# Side-chain replacements in a minibinder for spore cortex-lytic protein

Target, spore cortex-lytic protein: MSATGYIQVRAYTSAAQYPLKNVAIVITATDGTAVAMRLTDQSGKIAPIPIPVPPLAESQSPDPAERPYAVVNLYAHLAGYEQTEAENLQVFAGTTTVQNLEMIPLSELPDQWDQSVVYDTPPQNL

Starting binder: QPRYKRSREGDDEFLKRFLARIKSALRRGVGPGVDDDDDDDEAREIFEAIIEELRRRLRRRKQ

Computed backbone of the complex, before any changes:
Amino acid sequence: MSATGYIQVRAYTSAAQYPLKNVAIVITATDGTAVAMRLTDQSGKIAPIPIPVPPLAESQSPDPAERPYAVVNLYAHLAGYEQTEAENLQVFAGTTTVQNLEMIPLSELPDQWDQSVVYDTPPQNL
Amino acid sequence: QPRYKRSREGDDEFLKRFLARIKSALRRGVGPGVDDDDDDDEAREIFEAIIEELRRRLRRRKQ
């Protein structure tokens, strides 16, 4: 039996930290399978996405080799903004993983399209 | 912190994959507006517009 964790997104522009509505968010499993797709609302947020994760009892196992979380990837697109992705999001039972997406307008120069931002979740044991 | 920079060629790759991911999500029924609730039509329209935008951009780059 699996437990549930959640993913929340907060999308905003870097210049004024203004929330971005209608950012297309796609969440995939590590094998690329789409798990969820959402649009951000006027506050730059999505409805939290439920993700199946290992139950809390399993996450308390003395075996550190078993990971106590699910891993997913997140991809974001908004016309006129740099493409953004967050790799290896870790989702734990009973918690909400918040991914902040600071998106940069592409209105300045085409070269900025070559510098997509990739967020990577730090390893569990830092 | 960002892991690495990508070239413009990587941006095209992102868009191709993103389009494929949207289409896959729609087929799997995991998109916005889980049901036919009245207010979910706007979200589906926006995704349809995104699909068309990406298809047009990717076609121009193939010239």

All structures and binding effects here are computed predictions, not measurements.

## Step 1: R3→V + E53→Q

Q: Does R3→V + E53→Q enhance affinity over the starting binder, the first template?

A: No, predicted affinity is comparable, so the template stays. On the binder's strand, valine gives up arginine's salt bridge to target D120 and rests against Y119. New contacts from binder residues 4 to 6 may compensate. Position 53, in helix 2, only grazes the target either way.

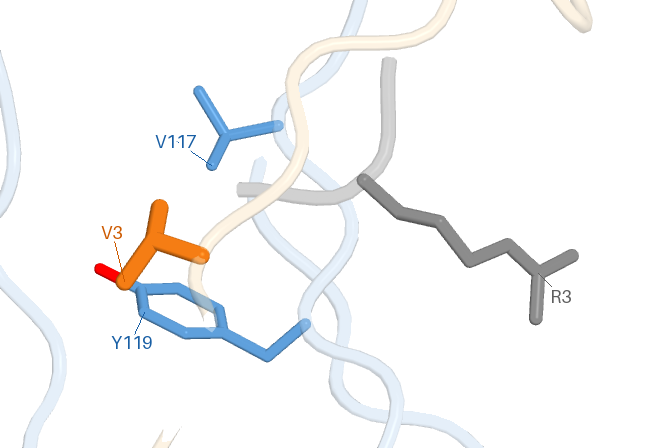
R3→V beside target V117 and Y119 (blue), with the old side chain (gray) overlaid on the new (orange). Throughout, dashed lines are the polar contacts of just the one model drawn; the text goes by what most predictions agree on, which may be fewer bonds.

## Step 2: Y4→F + A43→F

Q: Y4→F + A43→F would impair recognition of the target. True?

A: True, predicted recognition is severely impaired. The binder's F4 meets target Y119, and its F43 reaches from helix 2 to target M37, R38 and L39. However, binder F18, I22 and V30 each lose a contact, suggesting that added bulk disturbs the existing fit.

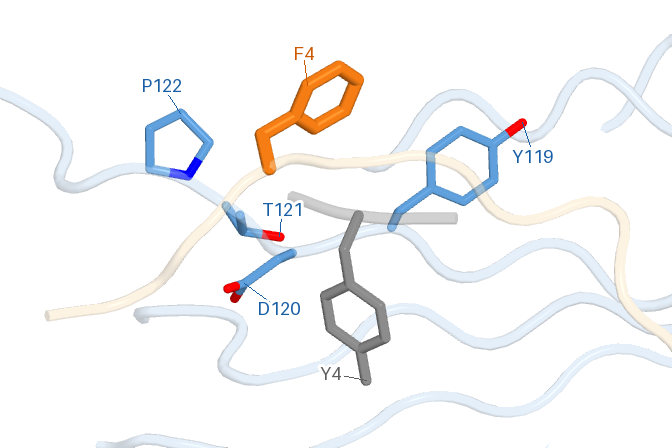
Y4→F near target Y119 and D120, with the old binder laid onto the new pose.

## Step 3: F14→V + P32→Q

Q: Before I order F14→V + P32→Q, does it hurt binding?

A: No, it is predicted to help, and becomes the template. In helix 1, valine keeps only target Q83 from phenylalanine's wider footprint. Loop residue 32, which leaned on target M37, now hydrogen-bonds to the backbones of M37 and L39. Unlike proline, glutamine has a backbone NH to donate. Binder R17 also gains a salt bridge to target E85. Either replacement could be responsible for the gain.

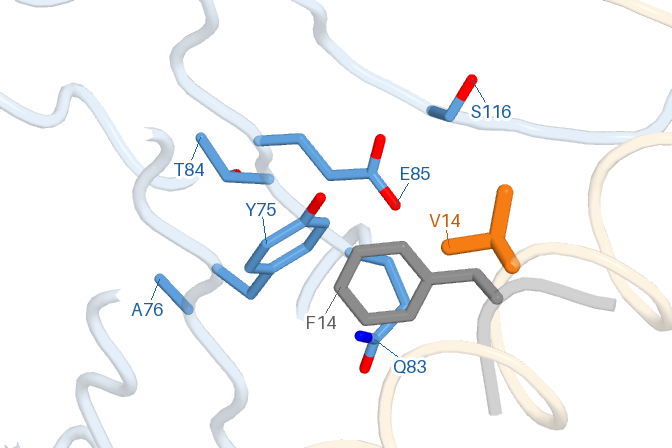
F14→V among target Y75, Q83 and T84.

## Step 4: A25→L + F47→S

Q: What's the binding verdict on A25→L + F47→S?

A: Unfavorable: predicted binding is far weaker, with no reliable bound structure. Binder A25 and F47 both touched target M37, and F47 also covered target A24, R38 and L39. Serine probably strips away this nonpolar cover, while leucine may crowd a tight spot.

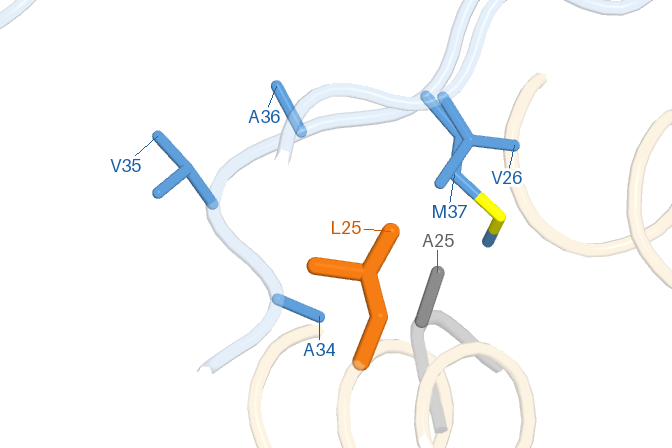
A25→L near target V26, A34 and M37.

## Step 5: Y4→K + R8→F

Q: In which direction does Y4→K + R8→F push binding?

A: Nowhere; predicted binding stays put. Binder Y4 lay against target V117, and binder R8 brushed target D114. Neither new side chain finds a lasting partner, so those contacts seem dispensable.

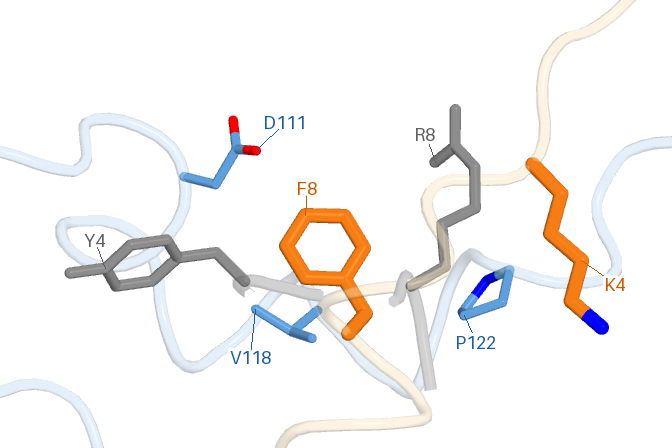
Y4→K + R8→F with target D111, V118 and P122, the old binder overlaid on the new pose.

## Step 6: R3→N + G31→E

Q: Does R3→N + G31→E enhance affinity over the template?

A: No, modelled affinity is diminished. Binder position 3 stays marginal. Unlike the glycine, E31 forms a salt bridge to target R38 and a backbone bond to M37, but its neighbors V30 and Q32 lose their backbone bonds to M37. Glycine's flexibility may be what lets this loop align.

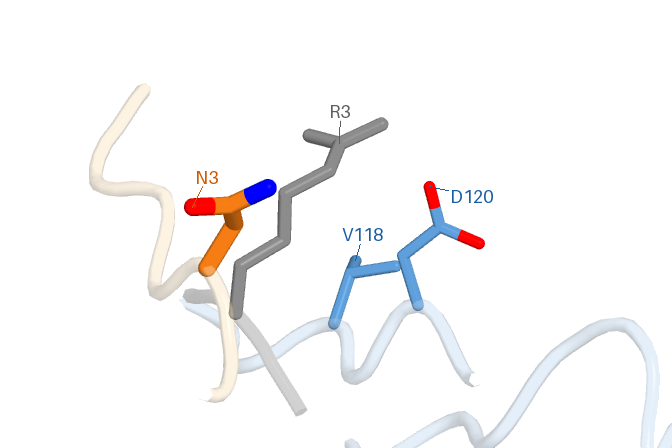
R3→N beside target V118 and D120.

## Step 7: R21→M + F47→L

Q: R21→M + F47→L would impair recognition. True?

A: True, predicted recognition falls sharply. Binder M21 keeps arginine's packing against target V26, T28 and Y75, but leucine retains only target M37 from phenylalanine's patch. The binder shifts and loses its salt bridge to target E85. The missing ring is the likelier cause, though it is not tested alone.

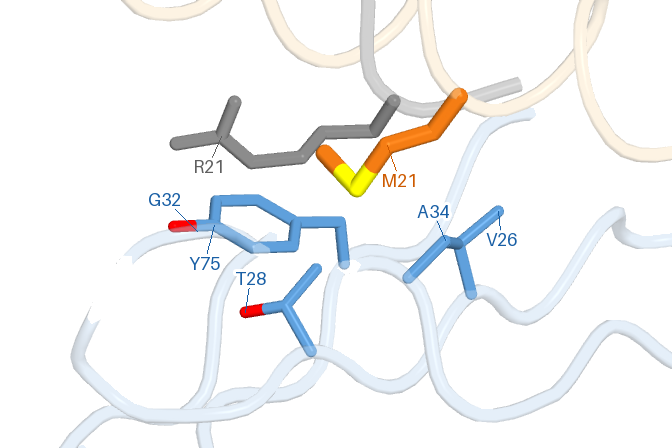
R21→M against target V26, T28 and Y75.

## Step 8: R6→E + E9→H

Q: Before R6→E + E9→H goes on the order sheet, does it hurt binding?

A: No, it is computed to be essentially neutral. Both old side chains only skimmed the target around D114, and neither successor holds a contact, which may be why the charge changes matter little.

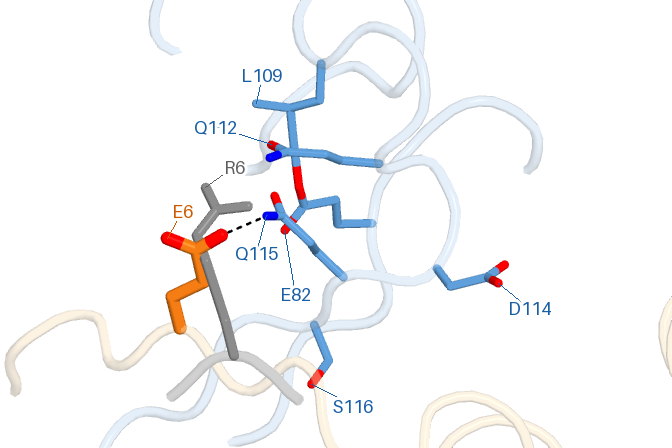
R6→E near target D114, Q115 and S116.

## Step 9: Y4→W + E9→R

Q: What's the verdict on Y4→W + E9→R?

A: Indifferent: no real change in predicted binding. The pose moves, and binder position 4 leaves target V117 for a broad patch including T84, Q99 and L101. Binder R9 finds no stable partner. The contacts don't explain why the larger footprint brings no gain.

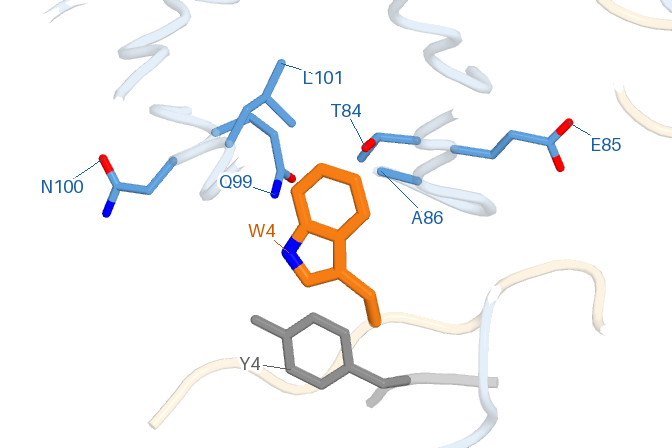
Y4→W by target T84, Q99 and L101, with the old binder laid onto the new pose.

## Step 10: I46→V + F47→Y

Q: Which way does I46→V + F47→Y move binding?

A: Neither way; modelled binding holds level, although the binder shifts. Valine still reaches target L39, and tyrosine keeps target M37 and L39 while releasing A24 and R38. Set beside the serine and leucine variants, this suggests position 47 needs an aromatic ring.

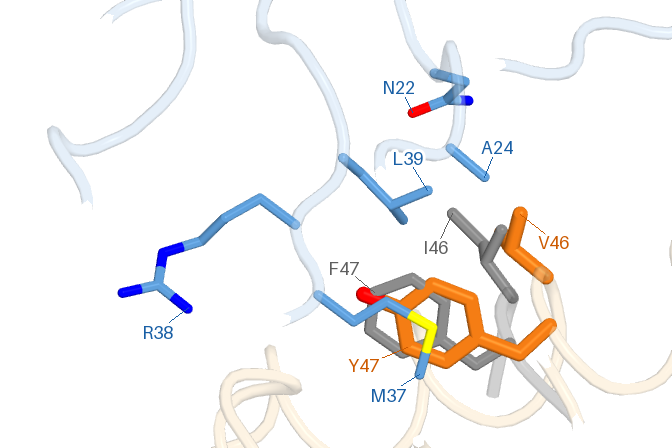
I46→V + F47→Y facing target A24, M37 and L39.

## Step 11: Y4→K + R61→L

Q: Does Y4→K + R61→L show enhanced affinity?

A: Yes, predicted affinity is enhanced, and this becomes the template. Lysine trades tyrosine's contact with target V117 for a backbone bond to V118 and a salt bridge to D120. Binder position 61, in helix 2, stays off the interface. Lysine suits this acidic target strand, but it brought no gain alongside R8→F, so its value appears to depend on context.

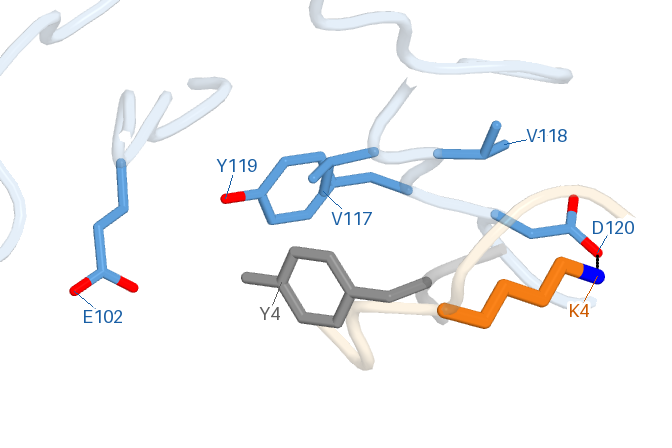
Y4→K with target E102, V118 and D120.

## Step 12: D11→L + F18→M

Q: D11→L + F18→M would impair recognition. True?

A: Not true; recognition is predicted to improve, and both helix 1 replacements join the template. Leucine keeps aspartate's contact with target D114 without its like charge, plausibly easing repulsion. Flexible methionine keeps target Y75, A76 and H77 and exchanges V26 for Q83. Their contributions cannot be separated.

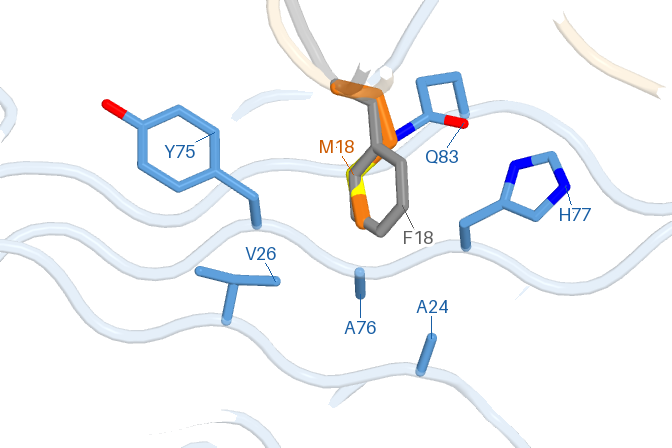
F18→M against target Y75, A76, H77 and Q83.

## Step 13: G33→E + I50→A

Q: Before I order G33→E + I50→A, will binding suffer?

A: No, the expected effect is neutral. Binder loop position 33 remains free of the target, while alanine nearly lets go of target H77, where isoleucine rested. Packing gains and losses elsewhere may cancel.

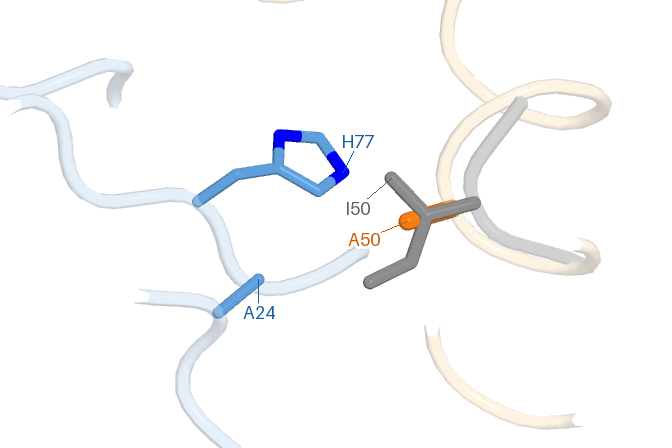
I50→A near target A24 and H77.

## Step 14: E9→L + A25→P

Q: What's the binding verdict on E9→L + A25→P?

A: Unfavorable: computed binding is much weaker, and no convincing complex forms. Removing binder E9 from beside target E85 should relieve repulsion, so suspicion falls on proline, which could distort helix 1 where alanine met target M37.

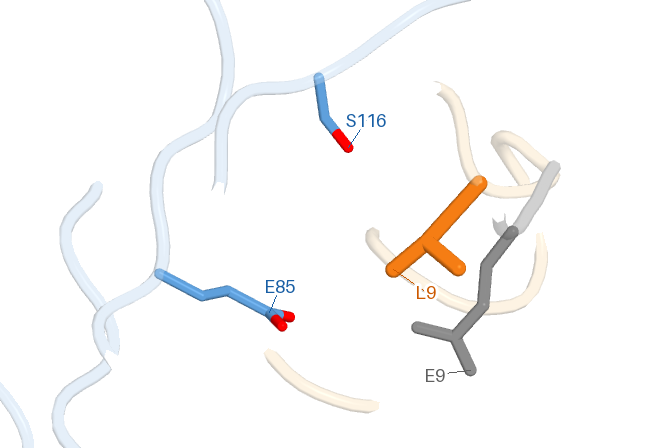
E9→L near target E85 and S116, with the variant laid onto the template's pose.

## Step 15: P2→R + G33→E

Q: In which direction does P2→R + G33→E push binding?

A: Downward, by prediction. Where proline lay on target Y119, arginine hydrogen-bonds to target E87, Q99 and Y119, yet binder K5, R6 and L15 lose contacts. Glutamate only grazes target R38 and was tolerated in step 13, so arginine may be pulling the binder's strand out of place.

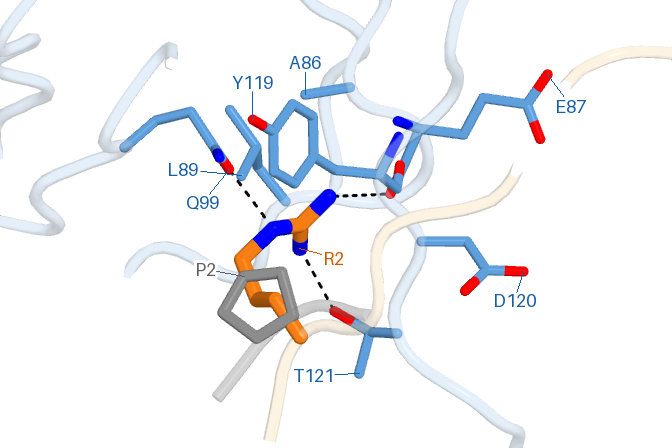
P2→R among target E87, Q99 and Y119.

## Step 16: R3→M + I22→E

Q: Does R3→M + I22→E enhance affinity?

A: No, predicted affinity is greatly diminished, and the binder cannot be placed with confidence. Its R3 bonded to target D120 through the backbone, as methionine also could. Its I22 sat on target M37, and burying a charge against that nonpolar side chain is the more probable problem.

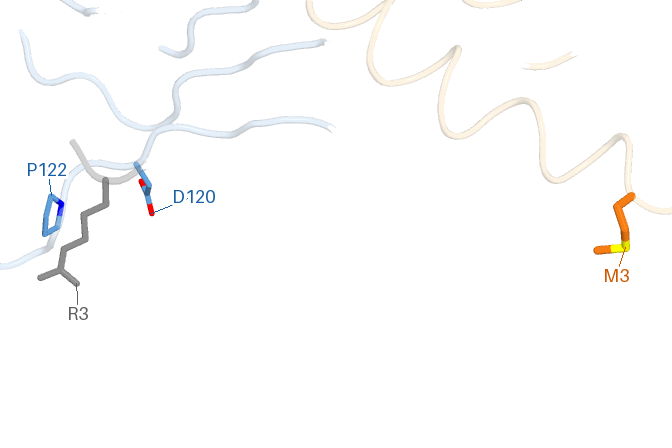
R3→M by target D120 and P122, with the variant laid onto the template's pose.

## Step 17: K5→L + I50→Q

Q: K5→L + I50→Q would impair recognition. True?

A: Not true; modelled recognition stays steady. Leucine preserves lysine's backbone bond to target V118, which needs no particular side chain. Glutamine keeps isoleucine's contact with target H77 and adds a hydrogen bond to the N22 backbone, without evident benefit.

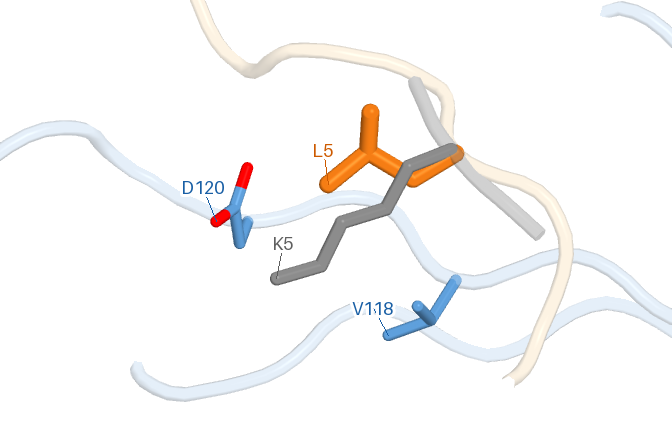
K5→L beside target V118 and D120.

## Step 18: M18→N + E53→I

Q: Before I order M18→N + E53→I, does it hurt binding?

A: Yes, predicted binding suffers badly, leaving no dependable pose. Short, polar asparagine probably cannot fill methionine's place on target Y75, A76, H77 and Q83. Isoleucine also cannot supply glutamate's hydrogen bond to target H77, so both may contribute.

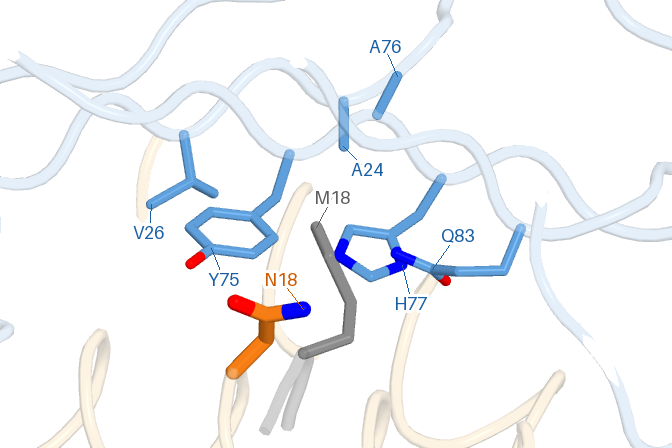
M18→N facing target Y75, H77 and Q83.

## What the predictions favor

The best design comes from step 12 and is predicted to bind far better than the start. It carries F14→V + P32→Q, Y4→K + R61→L and D11→L + F18→M.

Final binder: QPRKKRSREGLDEVLKRMLARIKSALRRGVGQGVDDDDDDDEAREIFEAIIEELRRRLRRLKQ

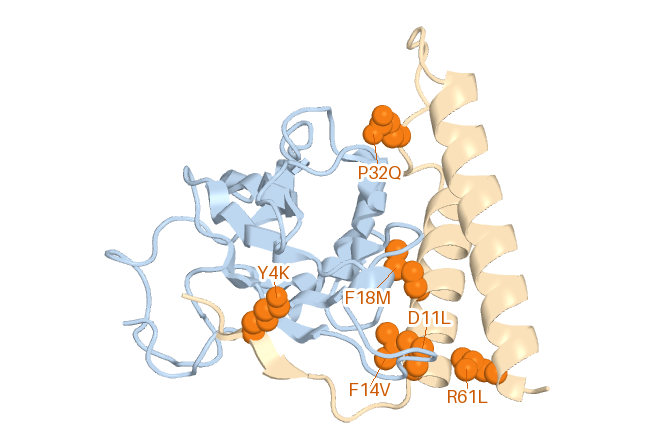
The final complex, with the target pale blue, the binder pale orange and the replaced side chains as orange spheres.

Because replacements came in pairs, preferences at single positions are inferences. The predictions favor nonpolar cover over target M37 and L39: on the binder, an aromatic ring at 47, a hydrophobic residue at 22 and a small helix former at 25. They also favor a sizable nonpolar residue at binder 18, facing target Y75 to H77.

Around this core, they favor a binder loop of V30, G31 and Q32 that pairs with the backbone of target M37, and a strand that pairs with target V118 and D120. Lysine at binder 4 can complement the acids there, and an uncharged residue at 11 suits target D114. Binder position 50 tolerates variety.

They disfavor binders with charge at 22, proline or bulk at 25, a large ring at 43, a short polar residue at 18 or no ring at 47. Glutamate at 31 and arginine at 2 also look best avoided, since their new contacts come with the loss of established ones.